Scientist: The starting design is a minibinder against a sulfotransferase family protein from a Gammaproteobacteria bacterium.

Target: MFSRQKKRLKNLYRGDKRVGIWRQQKLLYIRIPKSGNSSIMAALGGAKKTRMSAPEILRLDDSWTAFSFVRNPWSRLVSAFTQKAGDSPTSARVVDGIYQGFIEQGIPIRADMSFEEFCEIVCDIPDGKTDKHLCSQASFLIYKKKPIVPFIGKIERMDEDWSRLLQQLGLDNELPHINRTGKKGVHYSHFYKDEEIVKLVGDRYADDIRYFNYDFKRQ

Starting binder: GKLSFEQVEALVEEAFARYGVSPEEMDEALSILGEELDASQGEIYALFPSPPGSPPPTPAELREAIREFRAFLVIVFRRFLRERAAR

The predicted pose of the binder on its target:
Amino acid sequence: MFSRQKKRLKNLYRGDKRVGIWRQQKLLYIRIPKSGNSSIMAALGGAKKTRMSAPEILRLDDSWTAFSFVRNPWSRLVSAFTQKAGDSPTSARVVDGIYQGFIEQGIPIRADMSFEEFCEIVCDIPDGKTDKHLCSQASFLIYKKKPIVPFIGKIERMDEDWSRLLQQLGLDNELPHINRTGKKGVHYSHFYKDEEIVKLVGDRYADDIRYFNYDFKRQ
Amino acid sequence: GKLSFEQVEALVEEAFARYGVSPEEMDEALSILGEELDASQGEIYALFPSPPGSPPPTPAELREAIREFRAFLVIVFRRFLRERAAR
């Protein structure tokens, strides 16, 4: 095995959880796409990005704090759609209307898909066979039917939950405050025109709903 | 966990030889390995190392972990063979 392949294998061996580590404060963040990752990594400034396994995270001594944030799964899927697909995607990795990460995974996305078409395609692909932006959040946070981190905040209450985390840790003055953003755009429920699509997405992300106590809400 | 990186590397190289993976095909095989590791939802990662300071595995624990990882590699490399044949 060549040096490059050996390095790839060593990265796989380290673990399947993408994490940010802030060693001075012994803080470990499990990174979840579309669930506050960019804002939290920016606030952690200087955190090391690495991989860890669930057994490794569970064996951290009690001087460490492991945490993550989750998002309403119906809202999270809209965020993935608007950034990676749809008629005006914003990701720099979109080429000719198609996010290249989906091509690399063999996900049969077309340019200019409706949200309903997108849901029908991506909800048929299980966690182990899809892109990380489309995996259930439970796949990142649940091991042997239990959460692997003691603190799980919700991005819908980012102001409260981030402040509560920092206060519990005595880090109020070391890390910046994170406010809930996104006053722009429509509420996620406006993308869900058909109750069959609400049910389809709810069934696909049933673990997120159950473990993190979410419900679909129209506005 | 039971298996060191060196033990995992040796088992993967054993599988490369057994399934006839050429040097040009090794990156494809590693991509499939990564996808199957993710699909295992942490079960295979339980075979990998304990934190520093953990007692070493007993010989029986090590043999069982090797057997389980080899069974996992069969799944990975059968998929590799299917995908190679389909292109």

How does it sit?

Colleague: Every structure here is computed, and each effect reflects a model's rating of the interface, not a measurement. The binder's first two helices lie along the target's N-terminal helix. Binder Phe5, Val8 and Phe48 gather around target Tyr13, while binder Val12, Leu30 and Leu33 cover target Leu9 and Leu12. Binder Glu9 forms a salt bridge with target Lys6, and binder Asp27 with target Arg4 and Arg8. The third helix and the loop after it reach toward target Ser53 and Arg59. This design is our reference until something outranks it.

Scientist: The first round changes phenylalanine 16 to isoleucine and glycine 34 to phenylalanine. What happens?

Colleague: The pair ranks far worse, and the model cannot place the binder with confidence. In the reference, binder Phe16 rests on target Met1, and binder Gly34 grazes target Leu12. A ring replacing glycine may crowd the interface, but either substitution could be responsible.

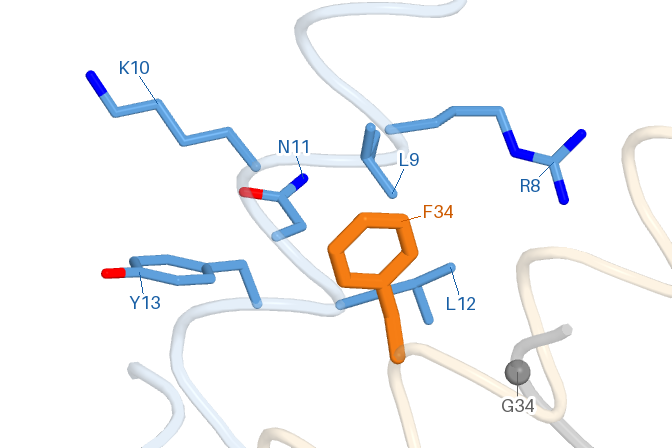
Glycine 34 to phenylalanine, overlaid on the earlier pose near target Arg8 to Tyr13, with the old side chain gray, the new one orange and target residues blue. These views use one predicted model apiece and draw its polar contacts as dashes; the text counts only contacts that most of the models share.

Scientist: And proline 49 to arginine, in the loop after the third helix?

Colleague: That is predicted to be beneficial, and it becomes the reference. The proline simply lay against target Tyr13. Arginine hydrogen-bonds to that residue's backbone, packs against target Arg14 and forms a salt bridge with target Glu56. Its length and positive charge probably let it use polar partners that proline cannot.

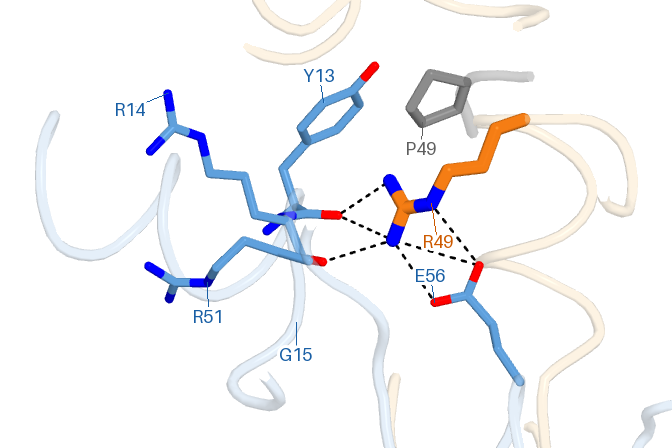
Proline 49 to arginine with target Tyr13, Arg14 and Glu56, the old binder overlaid on the new pose.

Scientist: What about aspartate 27 to glutamine, in the second helix?

Colleague: By the model, it is far less likely to bind, and no reliable pose emerges. The aspartate pairs with target Arg4 and Arg8. Glutamine can hydrogen-bond but is neutral, which suggests these arginines need a negative partner.

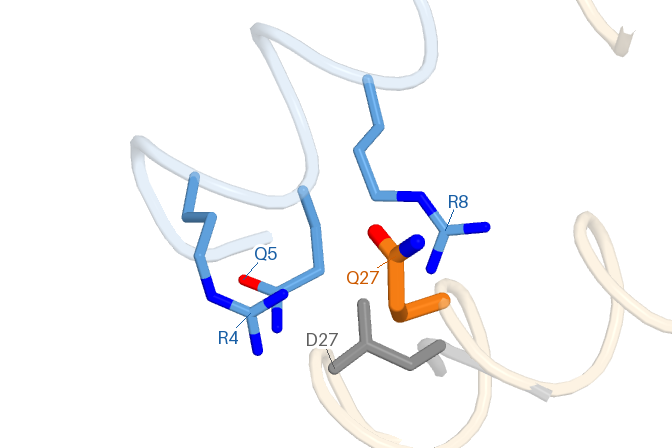
Aspartate 27 to glutamine, overlaid on the earlier pose beside target Arg4, Gln5 and Arg8.

Scientist: How does phenylalanine 48 to methionine fare, in the third helix?

Colleague: It ranks worse. Both side chains contact target Tyr13, though a flexible methionine may fit a tyrosine less well than another ring does. Binder Arg49 picks up contacts, while binder Tyr45 loses its packing with target Glu56. Phenylalanine stays.

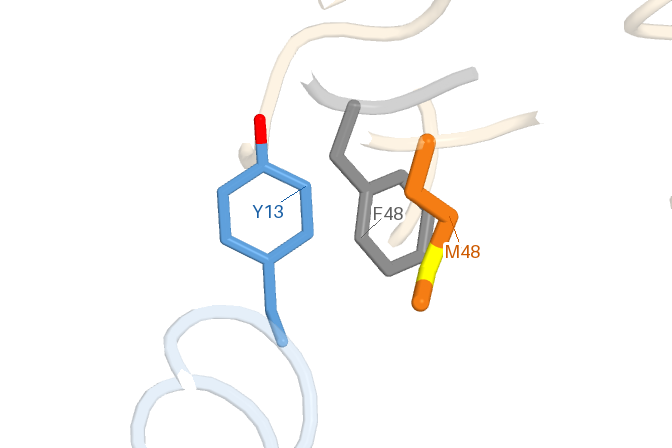
Phenylalanine 48 to methionine beside target Tyr13.

Scientist: Next come two loop substitutions, glutamine 41 to glycine and proline 52 to threonine.

Colleague: Together they rank better, and both enter the reference. Binder position 41 only brushes target Pro55 and Arg59, before and after. Threonine gives up the proline's packing against target Trp64, but the backbone of binder Pro51 gains a hydrogen bond to target Arg23. A more flexible loop may allow that bond, though neither substitution can claim the gain alone.

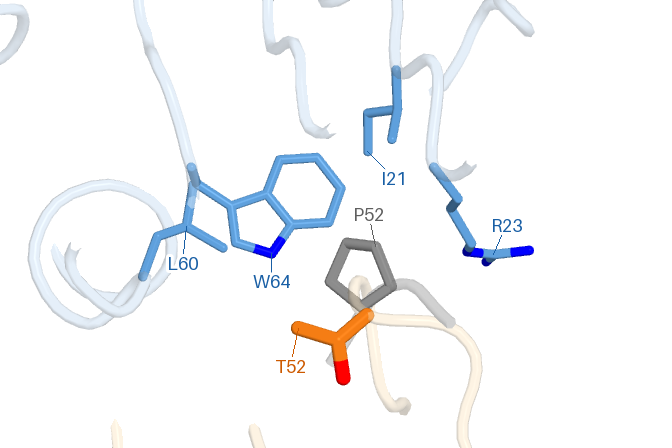
Proline 52 to threonine near target Ile21, Arg23, Leu60 and Trp64.

Scientist: What does glutamate 9 to leucine do in the first helix?

Colleague: It is predicted to be strongly deleterious. Leucine still touches target Lys6 but loses the salt bridge, along with the contact to target Leu9. The binder shifts, and its Phe5 no longer hydrogen-bonds to target Tyr13. Binder Glu13 takes over the pairing with Lys6, so Glu9 may matter for holding the helix in register.

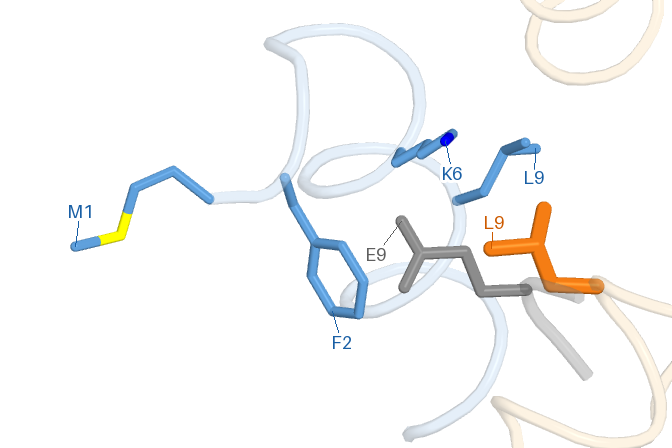
Glutamate 9 to leucine among target Met1, Phe2, Lys6 and Leu9.

Scientist: And glycine 34 to proline, in the second helix?

Colleague: The variant ranks worse. Proline makes fuller contact with target Leu12, but binder Glu9 and Leu30 come off target Leu9, and binder Ser31 loses its hydrogen bond to target Arg8. Proline lacks the backbone hydrogen a helix needs, so a local distortion is plausible.

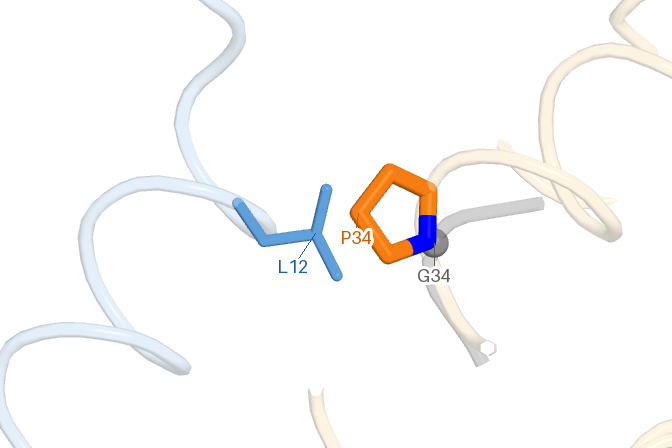
Glycine 34 to proline beside target Leu12.

Scientist: This round takes serine 4 to threonine and threonine 52 to proline.

Colleague: The model finds that pair less likely to bind. Binder position 4 stays at the fringe of target Tyr13. The restored proline packs against target Leu60 and Trp64, but binder Pro51 loses its bond to target Arg23, and binder Asp38 its packing with target Tyr143. That fits the loop explanation, although the substitution at 4 prevents a clean comparison.

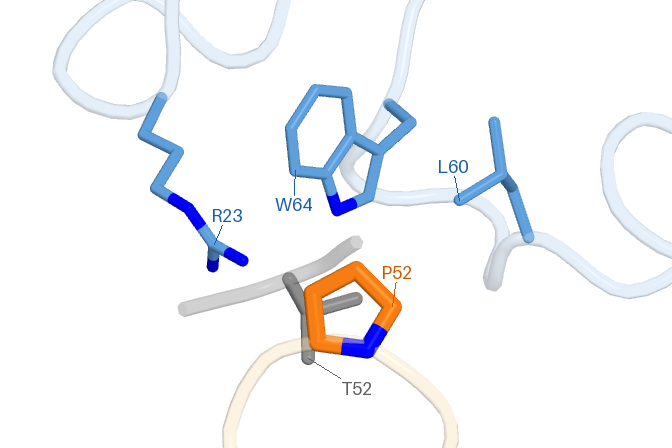
Threonine 52 to proline near target Arg23, Leu60 and Trp64.

Scientist: How about phenylalanine 16 to methionine with aspartate 38 to tyrosine?

Colleague: They rank far worse. Methionine keeps little of the ring's contact with target Met1. The aspartate hydrogen-bonded to and packed against target Tyr143, whereas the tyrosine here merely skims target Asp16. Both sites lose contact, so the cost cannot be assigned to one.

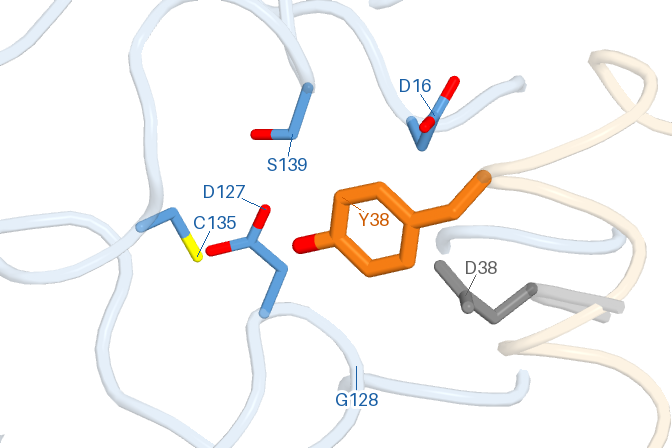
Aspartate 38 to tyrosine with target Asp16, Asp127, Gly128, Cys135 and Ser139, the old binder overlaid on the new pose.

Scientist: What follows from leucine 33 to glutamine, in the second helix?

Colleague: The predicted effect is severely deleterious, with the binder's placement left uncertain. The leucine sits against target Leu12, and a polar amide is probably a poor match for that hydrophobic surface.

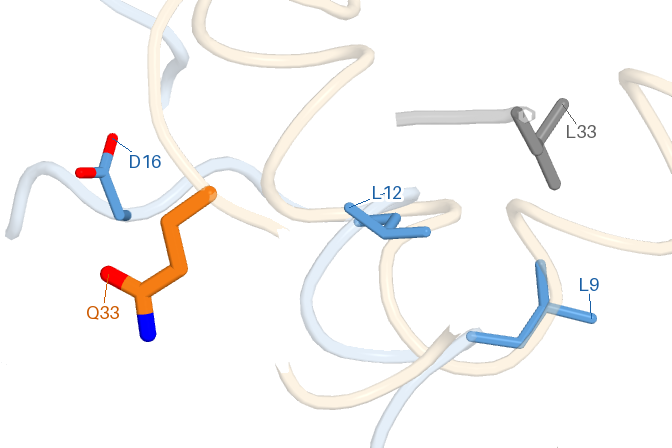
Leucine 33 to glutamine, overlaid on the earlier pose near target Leu9, Leu12 and Asp16.

Scientist: And valine 12 to arginine together with aspartate 38 to glutamine?

Colleague: That variant is much less likely to bind, by the model, which settles on no convincing arrangement. The valine covers target Leu9, and the aspartate bonds to target Tyr143. A long cation on a hydrophobic patch near target Lys6 looks unfavorable, but the glutamine may contribute too.

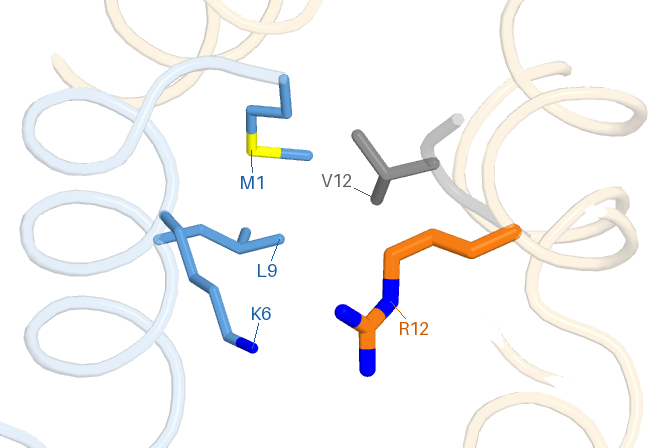
Valine 12 to arginine, overlaid on the earlier pose near target Met1, Lys6 and Leu9.

Scientist: Now leucine 33 to phenylalanine.

Colleague: That is predicted to be neutral, so leucine stays. The ring keeps the contact with target Leu12 and extends to target Leu9, while binder Glu9 loses its own contact there. Set beside the glutamine, this suggests hydrophobic character matters more here than exact shape.

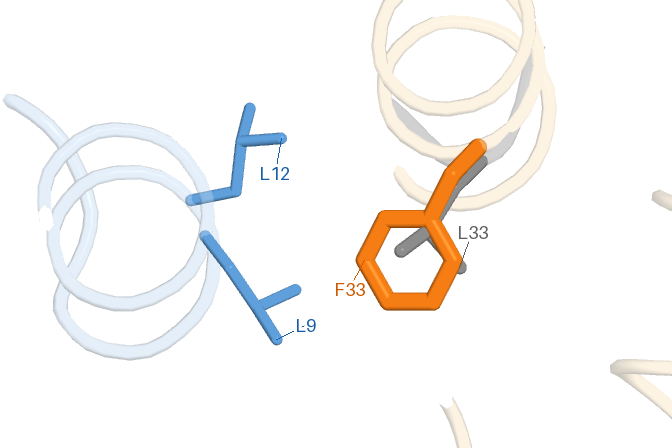
Leucine 33 to phenylalanine beside target Leu9 and Leu12.

Scientist: What about tyrosine 45 to phenylalanine, in the third helix?

Colleague: It ranks about level, leaving the reference unchanged. Removing the hydroxyl removes a hydrogen bond to the backbone of target Leu12, but the ring still lies against target Ser53 and Glu56. The bond apparently adds little.

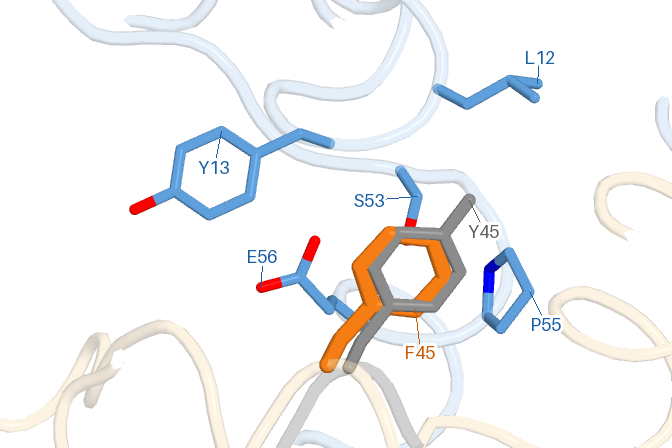
Tyrosine 45 to phenylalanine with target Leu12, Ser53 and Glu56.

Scientist: And glycine 42 to asparagine, in the loop before that helix?

Colleague: The prediction is deleterious. Either residue makes only glancing contact with target Pro55 and Arg59, so the contacts don't explain it. The loop may depend on glycine's backbone freedom.

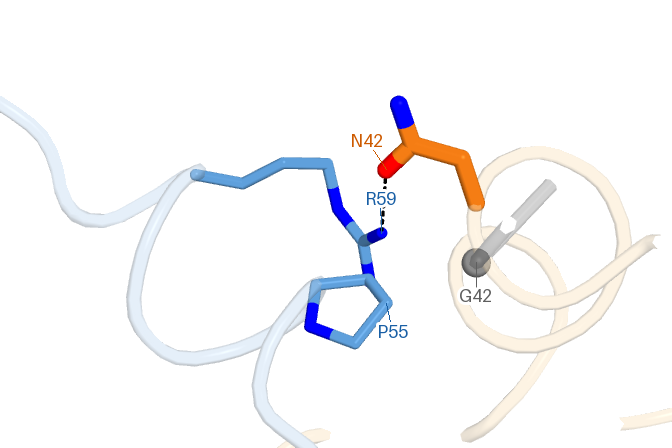
Glycine 42 to asparagine near target Pro55 and Arg59, the old binder overlaid on the new pose.

Scientist: This round changes the second helix: methionine 26 to glutamine, serine 31 to aspartate and aspartate 38 to tyrosine.

Colleague: The model rates it more likely to bind, and it becomes the reference. Binder position 26 remains peripheral. At binder position 31, a hydrogen bond to target Arg8 becomes a salt bridge. Binder Tyr38 trades the aspartate's bond to target Tyr143 for one to target Asp16, and packs against target Ser53, Pro55 and Tyr143. Both the added charge and the broader packing could help. The same tyrosine made little contact in the poorly ranked variant with methionine at 16, so its value may depend on context.

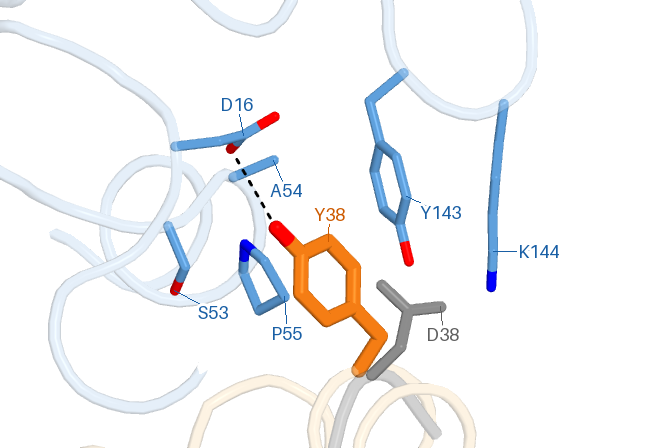
Aspartate 38 to tyrosine among target Asp16, Ser53, Pro55 and Tyr143.

Scientist: What of phenylalanine 5 to aspartate, aspartate 27 to proline and aspartate 31 to valine?

Colleague: The combination ranks worse. Binder Asp5 forms salt bridges with target Lys10 and Arg14, but gives up the ring's packing against target Lys6, Leu9 and Tyr13. Binder positions 27 and 31 lose their salt bridges to the target's Arg4 and Arg8 patch. The new charge pairs may offset only part of those losses.

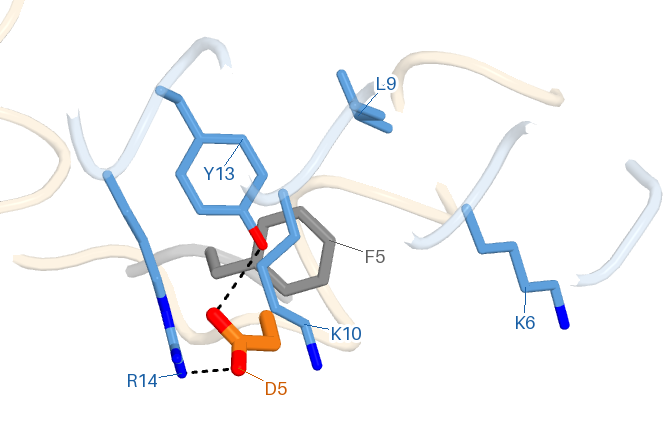
Phenylalanine 5 to aspartate among target Lys6, Leu9, Lys10, Tyr13 and Arg14.

Scientist: And aspartate 27 to threonine, phenylalanine 48 to tyrosine and glycine 53 to threonine?

Colleague: These are predicted to be heavily deleterious. Binder Thr27 hydrogen-bonds to target Gln5 but cannot replace the salt bridges. Binder Tyr48 still meets target Tyr13, and binder position 53 stays marginal near target Arg23. Binder Tyr38 also loses its hold on target Asp16, Ser53 and Pro55. The missing charge is a reasonable suspect given the glutamine result at 27, though it isn't isolated here.

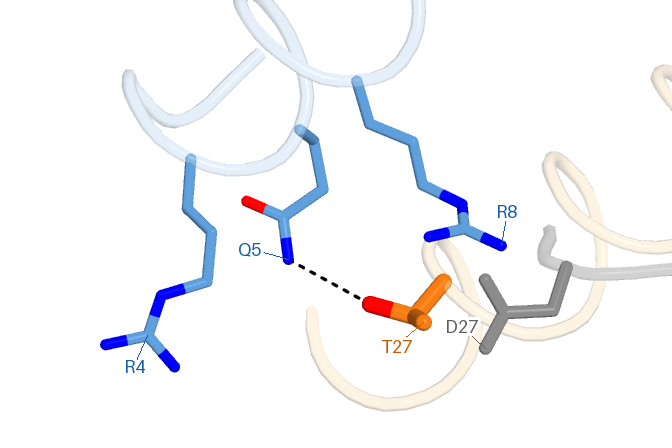
Aspartate 27 to threonine beside target Arg4, Gln5 and Arg8.

Scientist: Which design comes out best overall?

Colleague: The one carrying Gln26, Asp31, Tyr38, Gly41, Arg49 and Thr52. It ranks far better than the start, and its predicted interface is confident.

Final binder: GKLSFEQVEALVEEAFARYGVSPEEQDEALDILGEELYASGGEIYALFRSPTGSPPPTPAELREAIREFRAFLVIVFRRFLRERAAR

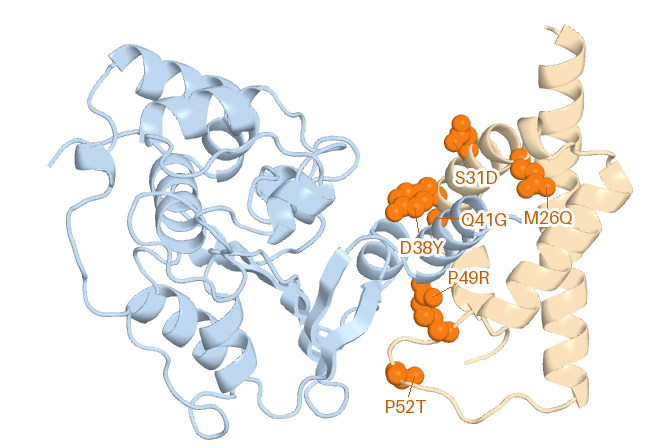
The whole final complex, with the target pale blue, the binder pale orange and side chains that differ from the start as orange spheres.

Scientist: So what does this target want from a binder?

Colleague: The predictions favor hydrophobic cover for its N-terminal helix, edged with acidic residues. On the binder, that means Phe5 and Phe48 around target Tyr13, Val12 and Leu30 on target Leu9, leucine or phenylalanine at 33 on target Leu12, and Phe16 on target Met1. Binder Glu9 should face target Lys6, and binder Asp27 target Arg4 and Arg8.

Farther along, they favor binder Arg49 reaching target Glu56, and accept either tyrosine or phenylalanine at 45. Binder Asp31, Tyr38, Gly41 and Thr52 are supported only in combinations. The model disfavors removing the charge at binder position 9 or 27, a polar residue at 33, methionine at 48, and replacing the glycines at 34 and 42, even when the replacement adds a contact.